Designing a nanobody against a Parvimonas PqqD family protein

The target is a PqqD family protein from Parvimonas. Its binding site combines a strand edge, helices bearing hydrophobic and acidic residues, and adjoining loops.

Target sequence: MNDIAFIKPQSFLSWQILEDRVIIKNEKDQSYFEFKDTGFEIIRMILCEEVNIRLIVDRISKIYNVDFNVLLSDVEEFLSNLIKDKLVYI

Starting nanobody: QVQLQESGGGLVQPGGSLTLSCAASGYSSSMFGMGWFRQAPGKENEGVAAIRFGSGSPTYADSVKGRFTISRDNAKDTVYLRMNSLKPEDTAIYYCASIGLRGNPFDDPDYWGQGTQVTVSS

Here is the predicted structure of the unmutated complex.
Amino acid sequence: MNDIAFIKPQSFLSWQILEDRVIIKNEKDQSYFEFKDTGFEIIRMILCEEVNIRLIVDRISKIYNVDFNVLLSDVEEFLSNLIKDKLVYI
Amino acid sequence: QVQLQESGGGLVQPGGSLTLSCAASGYSSSMFGMGWFRQAPGKENEGVAAIRFGSGSPTYADSVKGRFTISRDNAKDTVYLRMNSLKPEDTAIYYCASIGLRGNPFDDPDYWGQGTQVTVSS
Repeated sequence: MNDIAFIKPQSFLSWQILEDRVIIKNEKDQSYFEFKDTGFEIIRMILCEEVNIRLIVDRISKIYNVDFNVLLSDVEEFLSNLIKDKLVYI
Repeated sequence: QVQLQESGGGLVQPGGSLTLSCAASGYSSSMFGMGWFRQAPGKENEGVAAIRFGSGSPTYADSVKGRFTISRDNAKDTVYLRMNSLKPEDTAIYYCASIGLRGNPFDDPDYWGQGTQVTVSS
């Protein structure tokens, strides 16, 4: 995965950021997604900031005290699924 | 919403084997891994085994190391727990749960299944 490119939300999304979760609606097909805990933190970064995968992994690794390379694999799979579900692009 | 469905529980003799399955459905792309927890009568809930989806790295409780194996079928969003050399002490309700990216994968699961009973009885 290109680790310096910004990860951006698709333009056809609407979302609501709650205290403990993010709810995203795809306005093209009316599907809904819910992100809690680690997914909440990552999605919030993508929706509210300009972030690449390295910055996401750096921040999460400090919050959770987990080795960078282990976390990178986990975050890459998560982002690949977001792309597959048409929530983000790079 | 994520739904987790366990199966494969039952009654088995000491020394026997069982394989539990957990199928994830709904918004499974929001998960980073899955794990198994168990609660025996009169005992607190404890983590048993977990697998991280990205790295595939498993984690086991000391009490089950060498006897239990966790694995994942990526194509089916299904996680398995193969339990060998079962003991009466393994009798419990086994719960499938999602795991986050925390250093201890058994901390604070977000989503839980309904549980499946495993009984090891002579």

All structures and binding outcomes here are computational estimates, and none has been measured. Numbering is sequential along each chain, with no antibody scheme applied.

Initially, the binder's CDR1 lies against target Y32, F33, F35 and F78, CDR2 meets target D74, and CDR3 reaches target D37, T38 and Y64. Each variant is made from the incumbent, the best design so far.

The predicted consequence of G54N/L101W is weakened binding. Binder G54 in CDR2 grazes target S73, D74 and E77, while L101 in CDR3 nestles among target T38, Y64, L71 and D74. The variant cannot be placed reliably. Either larger residue might crowd the site, so neither can be singled out.

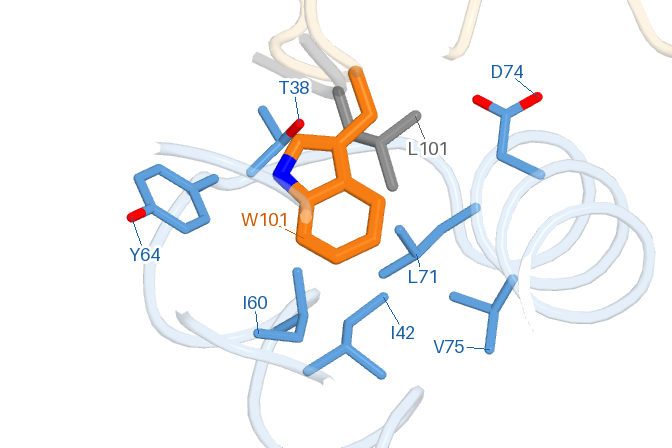
L101W near target T38, Y64, L71 and D74, with the old side chain gray, the new one orange and target residues blue. Here and below, any dashes link polar atoms that lie close in one sampled model; the text counts only contacts that most of the models share.

The S30I variant is expected to gain affinity. In CDR1, serine rests only against target F35, whereas isoleucine also reaches F78, N81, L82 and D85. Its branched hydrocarbon probably covers a largely hydrophobic patch that serine leaves open. S30I is carried forward.

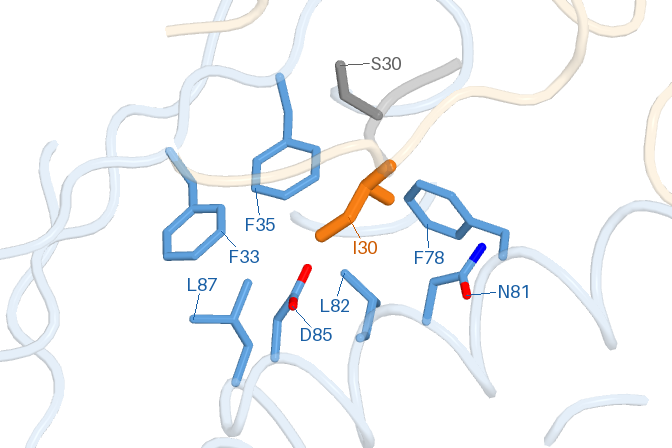
S30I among target F35, F78, N81, L82 and D85.

The thing to know about F32L is that it strengthens the modelled interaction. This CDR1 residue keeps target T38 and F78 but gives up G39 and I42, and binder S28 gains a backbone-to-backbone hydrogen bond with target Y32. The smaller leucine may let the loop settle against the strand. The incumbent becomes S30I/F32L.

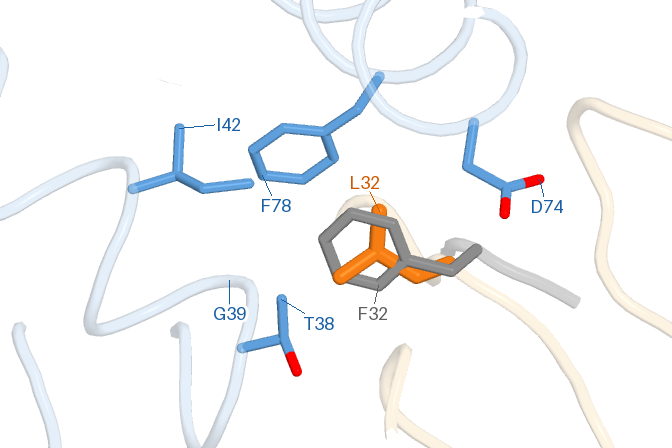
F32L beside target T38, G39, I42 and F78.

Against the incumbent, S29L is predicted to make a far poorer binder. S29 in CDR1 now hydrogen-bonds to the backbone of target E34. Leucine finds no lasting contact, and binder D110 loses target K36. A bulky nonpolar group seems ill suited to this strand edge.

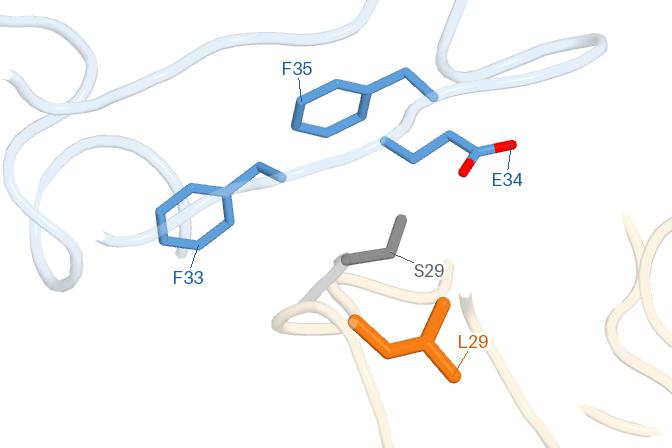
S29L beside target F33, E34 and F35.

For Y27L/I30V, computed binding is on par with the incumbent's. In CDR1, tyrosine's packing against target Y32 and E34 fades to a light touch, and binder S28 loses its bond to target Y32. Valine gives up target N81, L82 and D85 but holds F35 and F78, perhaps the essential part of that patch. The incumbent stays.

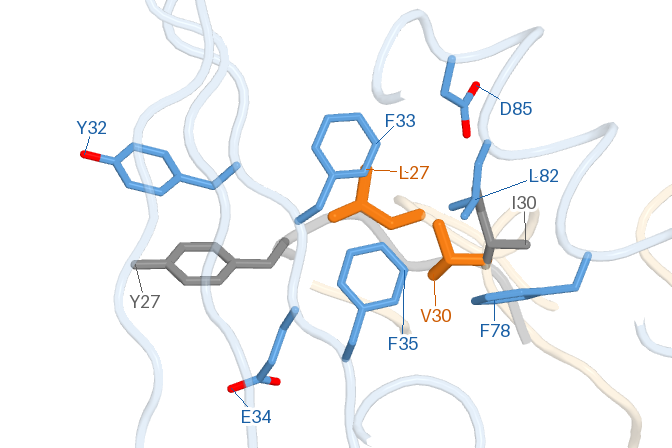
Y27L/I30V near target Y32, E34, F35 and F78.

S29A is evaluated next, and the predicted effect is neutral. Alanine only brushes target E34 and cannot make serine's hydrogen bond. That bond therefore looks dispensable, which points to bulk as leucine's problem. Serine is retained.

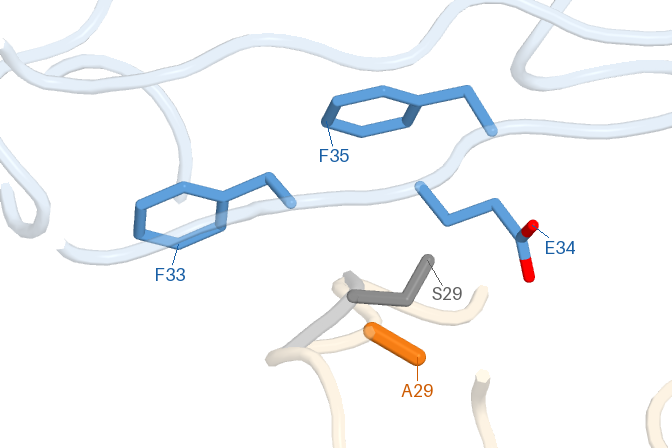
S29A beside target F33, E34 and F35.

The expected consequence of I30A is weaker binding. Alanine keeps only target F35. Binder S28 loses target Y32 and F33, Y27 shifts from target Y32 to F33, and S29 picks up target N81. Unlike valine, alanine appears too short to reach target F78 and anchor the loop.

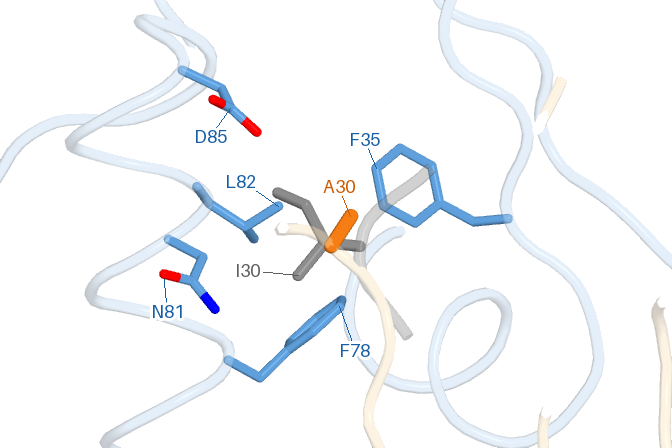
I30A with target F35, F78, N81, L82 and D85.

The D108K variant is predicted to keep roughly the incumbent's affinity. Reversing a charge near target D37 sounds attractive, but either residue at this CDR3 position scarcely reaches it, and no salt bridge forms. The mutation is not adopted.

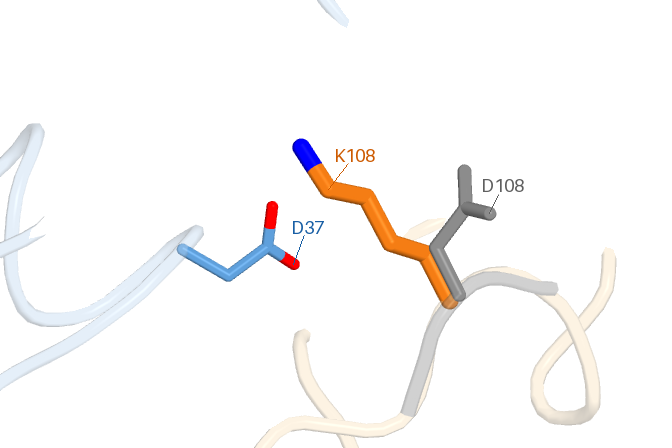
D108K near target D37.

What matters about R102G is that it greatly weakens the modelled interaction. This CDR3 arginine forms a salt bridge with target D37 and leans on Y64, whereas glycine merely skims target Y64 and V66. Packing of binder I30 against target D85, and of R52 against target D74, also disappears. Lost charge pairing, lost surface and a floppier loop could all contribute.

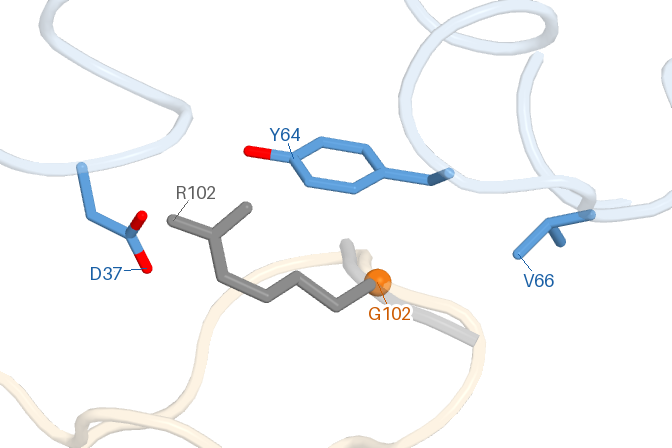
R102G with target D37, Y64 and V66.

Compared with the incumbent, G100S is predicted to leave binding about unchanged. This CDR3 position hardly meets the target either way. Binder Y27 gains target I23, while target D74 loses its packing with binder R52 and its hydrogen bonds to the G54 and S55 backbones. These contacts do not explain the even result, and glycine stays.

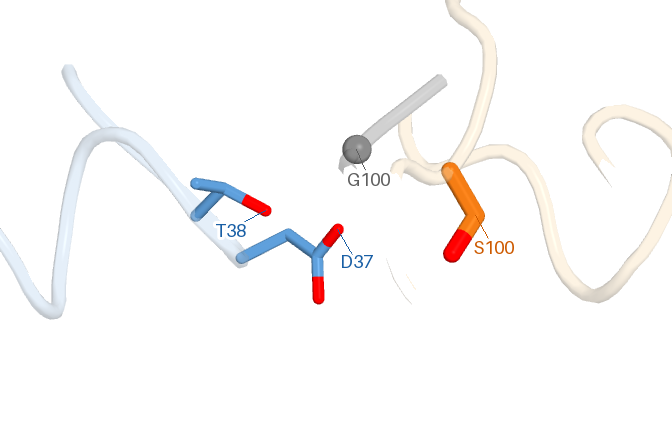
G100S near target D37 and T38.

For S29Q/S55D, computed binding is far weaker than the incumbent's. Binder S29 bonds to the backbone of target E34, and the S55 backbone in CDR2 bonds to target D74, but the variant has no dependable placement. Glutamine may be too long, and aspartate may repel the acidic helix; their effects cannot be separated.

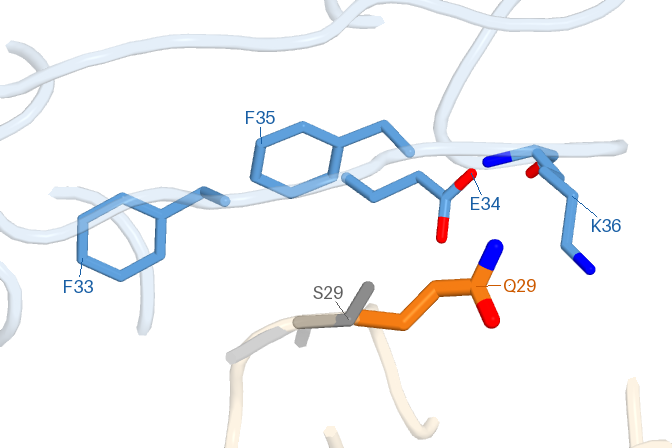
S29Q beside target F33, E34 and F35.

When L32Y is evaluated, the prediction is strongly unfavorable. Tyrosine keeps target T38 and F78, adds G39 and I42, and hydrogen-bonds to the G39 backbone. Binder Y27 gains target F33, and S29 gains target N81 and D85. However, binder S28 leaves the strand and I30 loses target F78. The ring seems to win local contacts by displacing more valuable ones.

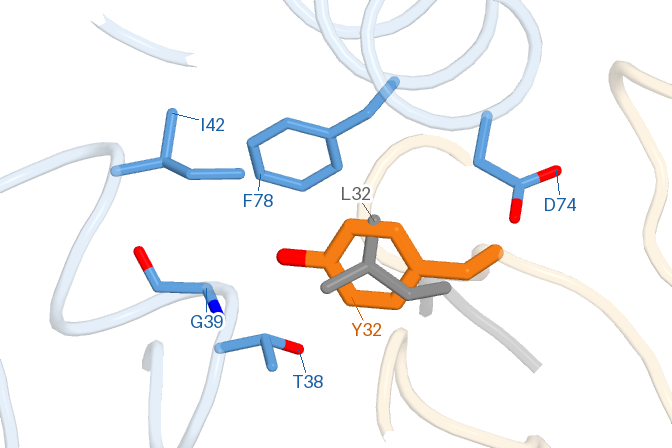
L32Y among target T38, G39, I42 and F78.

The predicted consequence of Y27R/G54T is much weaker binding. Binder Y27 lies against target Y32 and E34, and the G54 backbone bonds to target D74. No trustworthy arrangement emerges for the variant, so the cause could be a charge replacing the ring, a branched residue replacing glycine, or both.

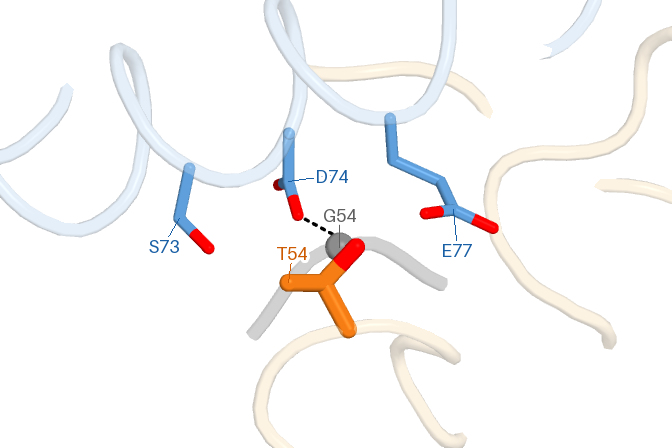
G54T near target S73, D74 and E77.

The S29V variant is expected to lose affinity. Valine trades the hydrogen bond to target E34 for a glancing contact. Since alanine is tolerated, the likely trouble is added bulk without a compensating polar bond.

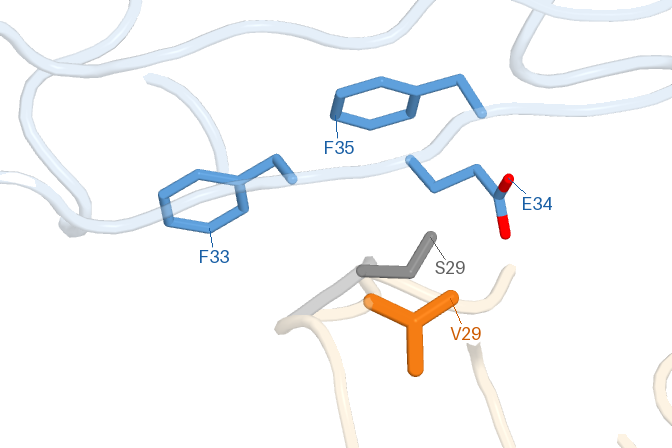
S29V beside target F33, E34 and F35.

The thing to know about F53P is that it sharply weakens the predicted interaction. F53 in CDR2 only grazes target D74 and E77, yet the variant cannot be positioned with confidence. Direct contacts do not account for this; proline may distort the backbone between binder R52 and G54.

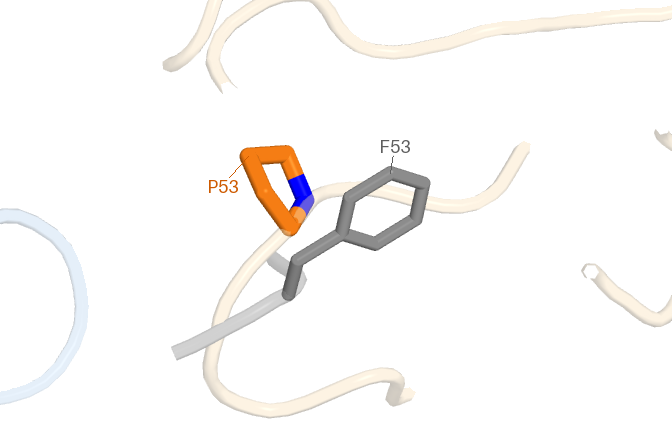
F53P, with no target residue close enough to be drawn.

Against the incumbent, G54A is predicted to give a far poorer binder. Glycine's backbone bonds to target D74, and with just a methyl group added, no reliable complex emerges. The loop probably needs glycine's small size or its unusual backbone angles.

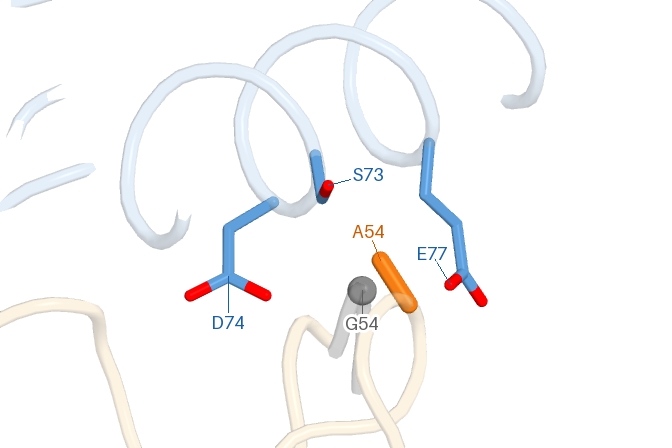
G54A near target S73, D74 and E77.

For S29T/G103R, computed binding is stronger than the incumbent's. Threonine is shaped like valine but has a hydroxyl, and it preserves the bond to the target E34 backbone. In CDR3, glycine's faint contact with target Y64 and V66 gives way to an arginine hydrogen bond with the target N65 backbone. Binder Y27 also gains target I23. Neither mutation can be credited alone, and both are carried forward.

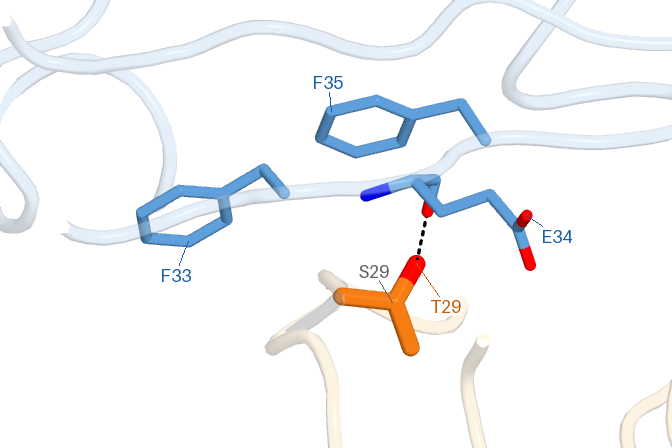
S29T beside target F33, E34 and F35.

On evaluating T29A/L32F, the computed verdict is unfavorable. Alanine drops the bond to target E34, phenylalanine regains target G39 and I42, and binder Y27 loses target E34. This fits the earlier preference for leucine, although alanine may share responsibility.

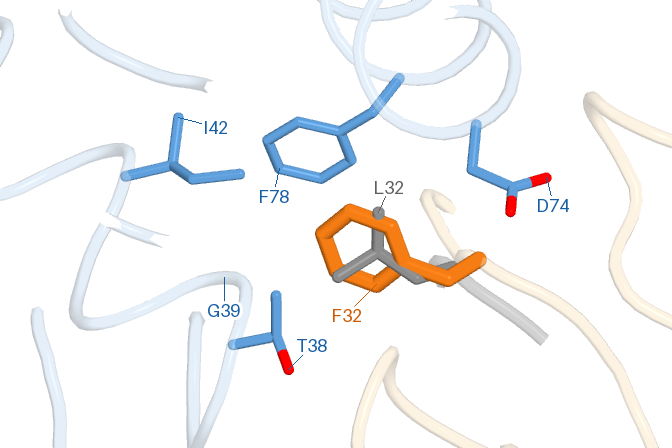
L32F with target T38, G39, I42 and F78.

The expected consequence of G54N alone is greatly weakened binding. Asparagine rests against target E77 in place of the backbone bond to D74. Binder I30 loses target F33 and D85, and L32 loses target T38, suggesting that a disturbance in CDR2 spreads to CDR1.

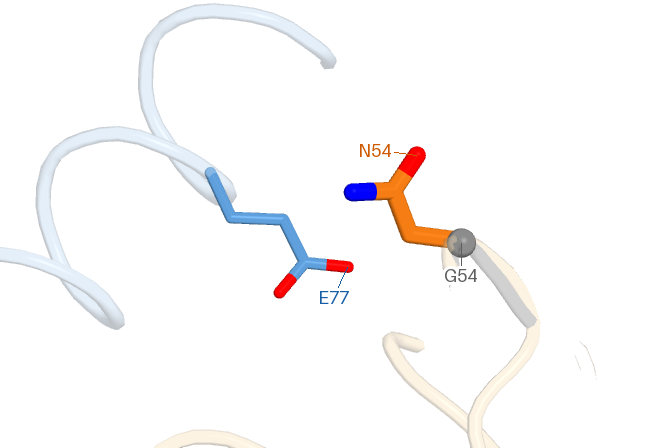
G54N near target E77, with the old binder laid onto the new pose.

The best design overall is S29T/S30I/F32L/G103R. It is predicted to bind far better than the start, with moderate confidence in the modelled interface.

Final sequence: QVQLQESGGGLVQPGGSLTLSCAASGYSTIMLGMGWFRQAPGKENEGVAAIRFGSGSPTYADSVKGRFTISRDNAKDTVYLRMNSLKPEDTAIYYCASIGLRRNPFDDPDYWGQGTQVTVSS

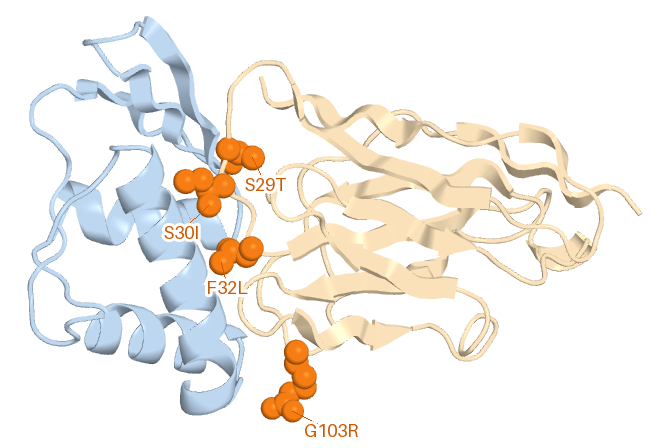
The final complex, with the target pale blue, the binder pale orange and side chains that differ from the start as orange spheres.

For this target, the predictions favor a CDR1 that lies along the strand, with the binder S28 backbone bonded to target Y32 and E34. Binder position 30 wants a branched hydrophobic residue such as isoleucine, reaching target F35 and F78. Position 32 prefers leucine to an aromatic ring. Position 29 accepts serine, alanine or, alongside R103, threonine, while valine and especially leucine are best avoided.

Facing the acidic helix, the models favor keeping glycine at binder position 54 and avoiding proline at 53. Binder R52 and framework R72 form salt bridges with target D74 and E77, respectively, though neither is varied here. In CDR3, the favored design has L101 against target T38, Y64 and L71, R102 paired with target D37, and R103 reaching the target N65 backbone. Extra contacts appear worthwhile when they leave the CDR1 anchor and the shape of CDR2 intact.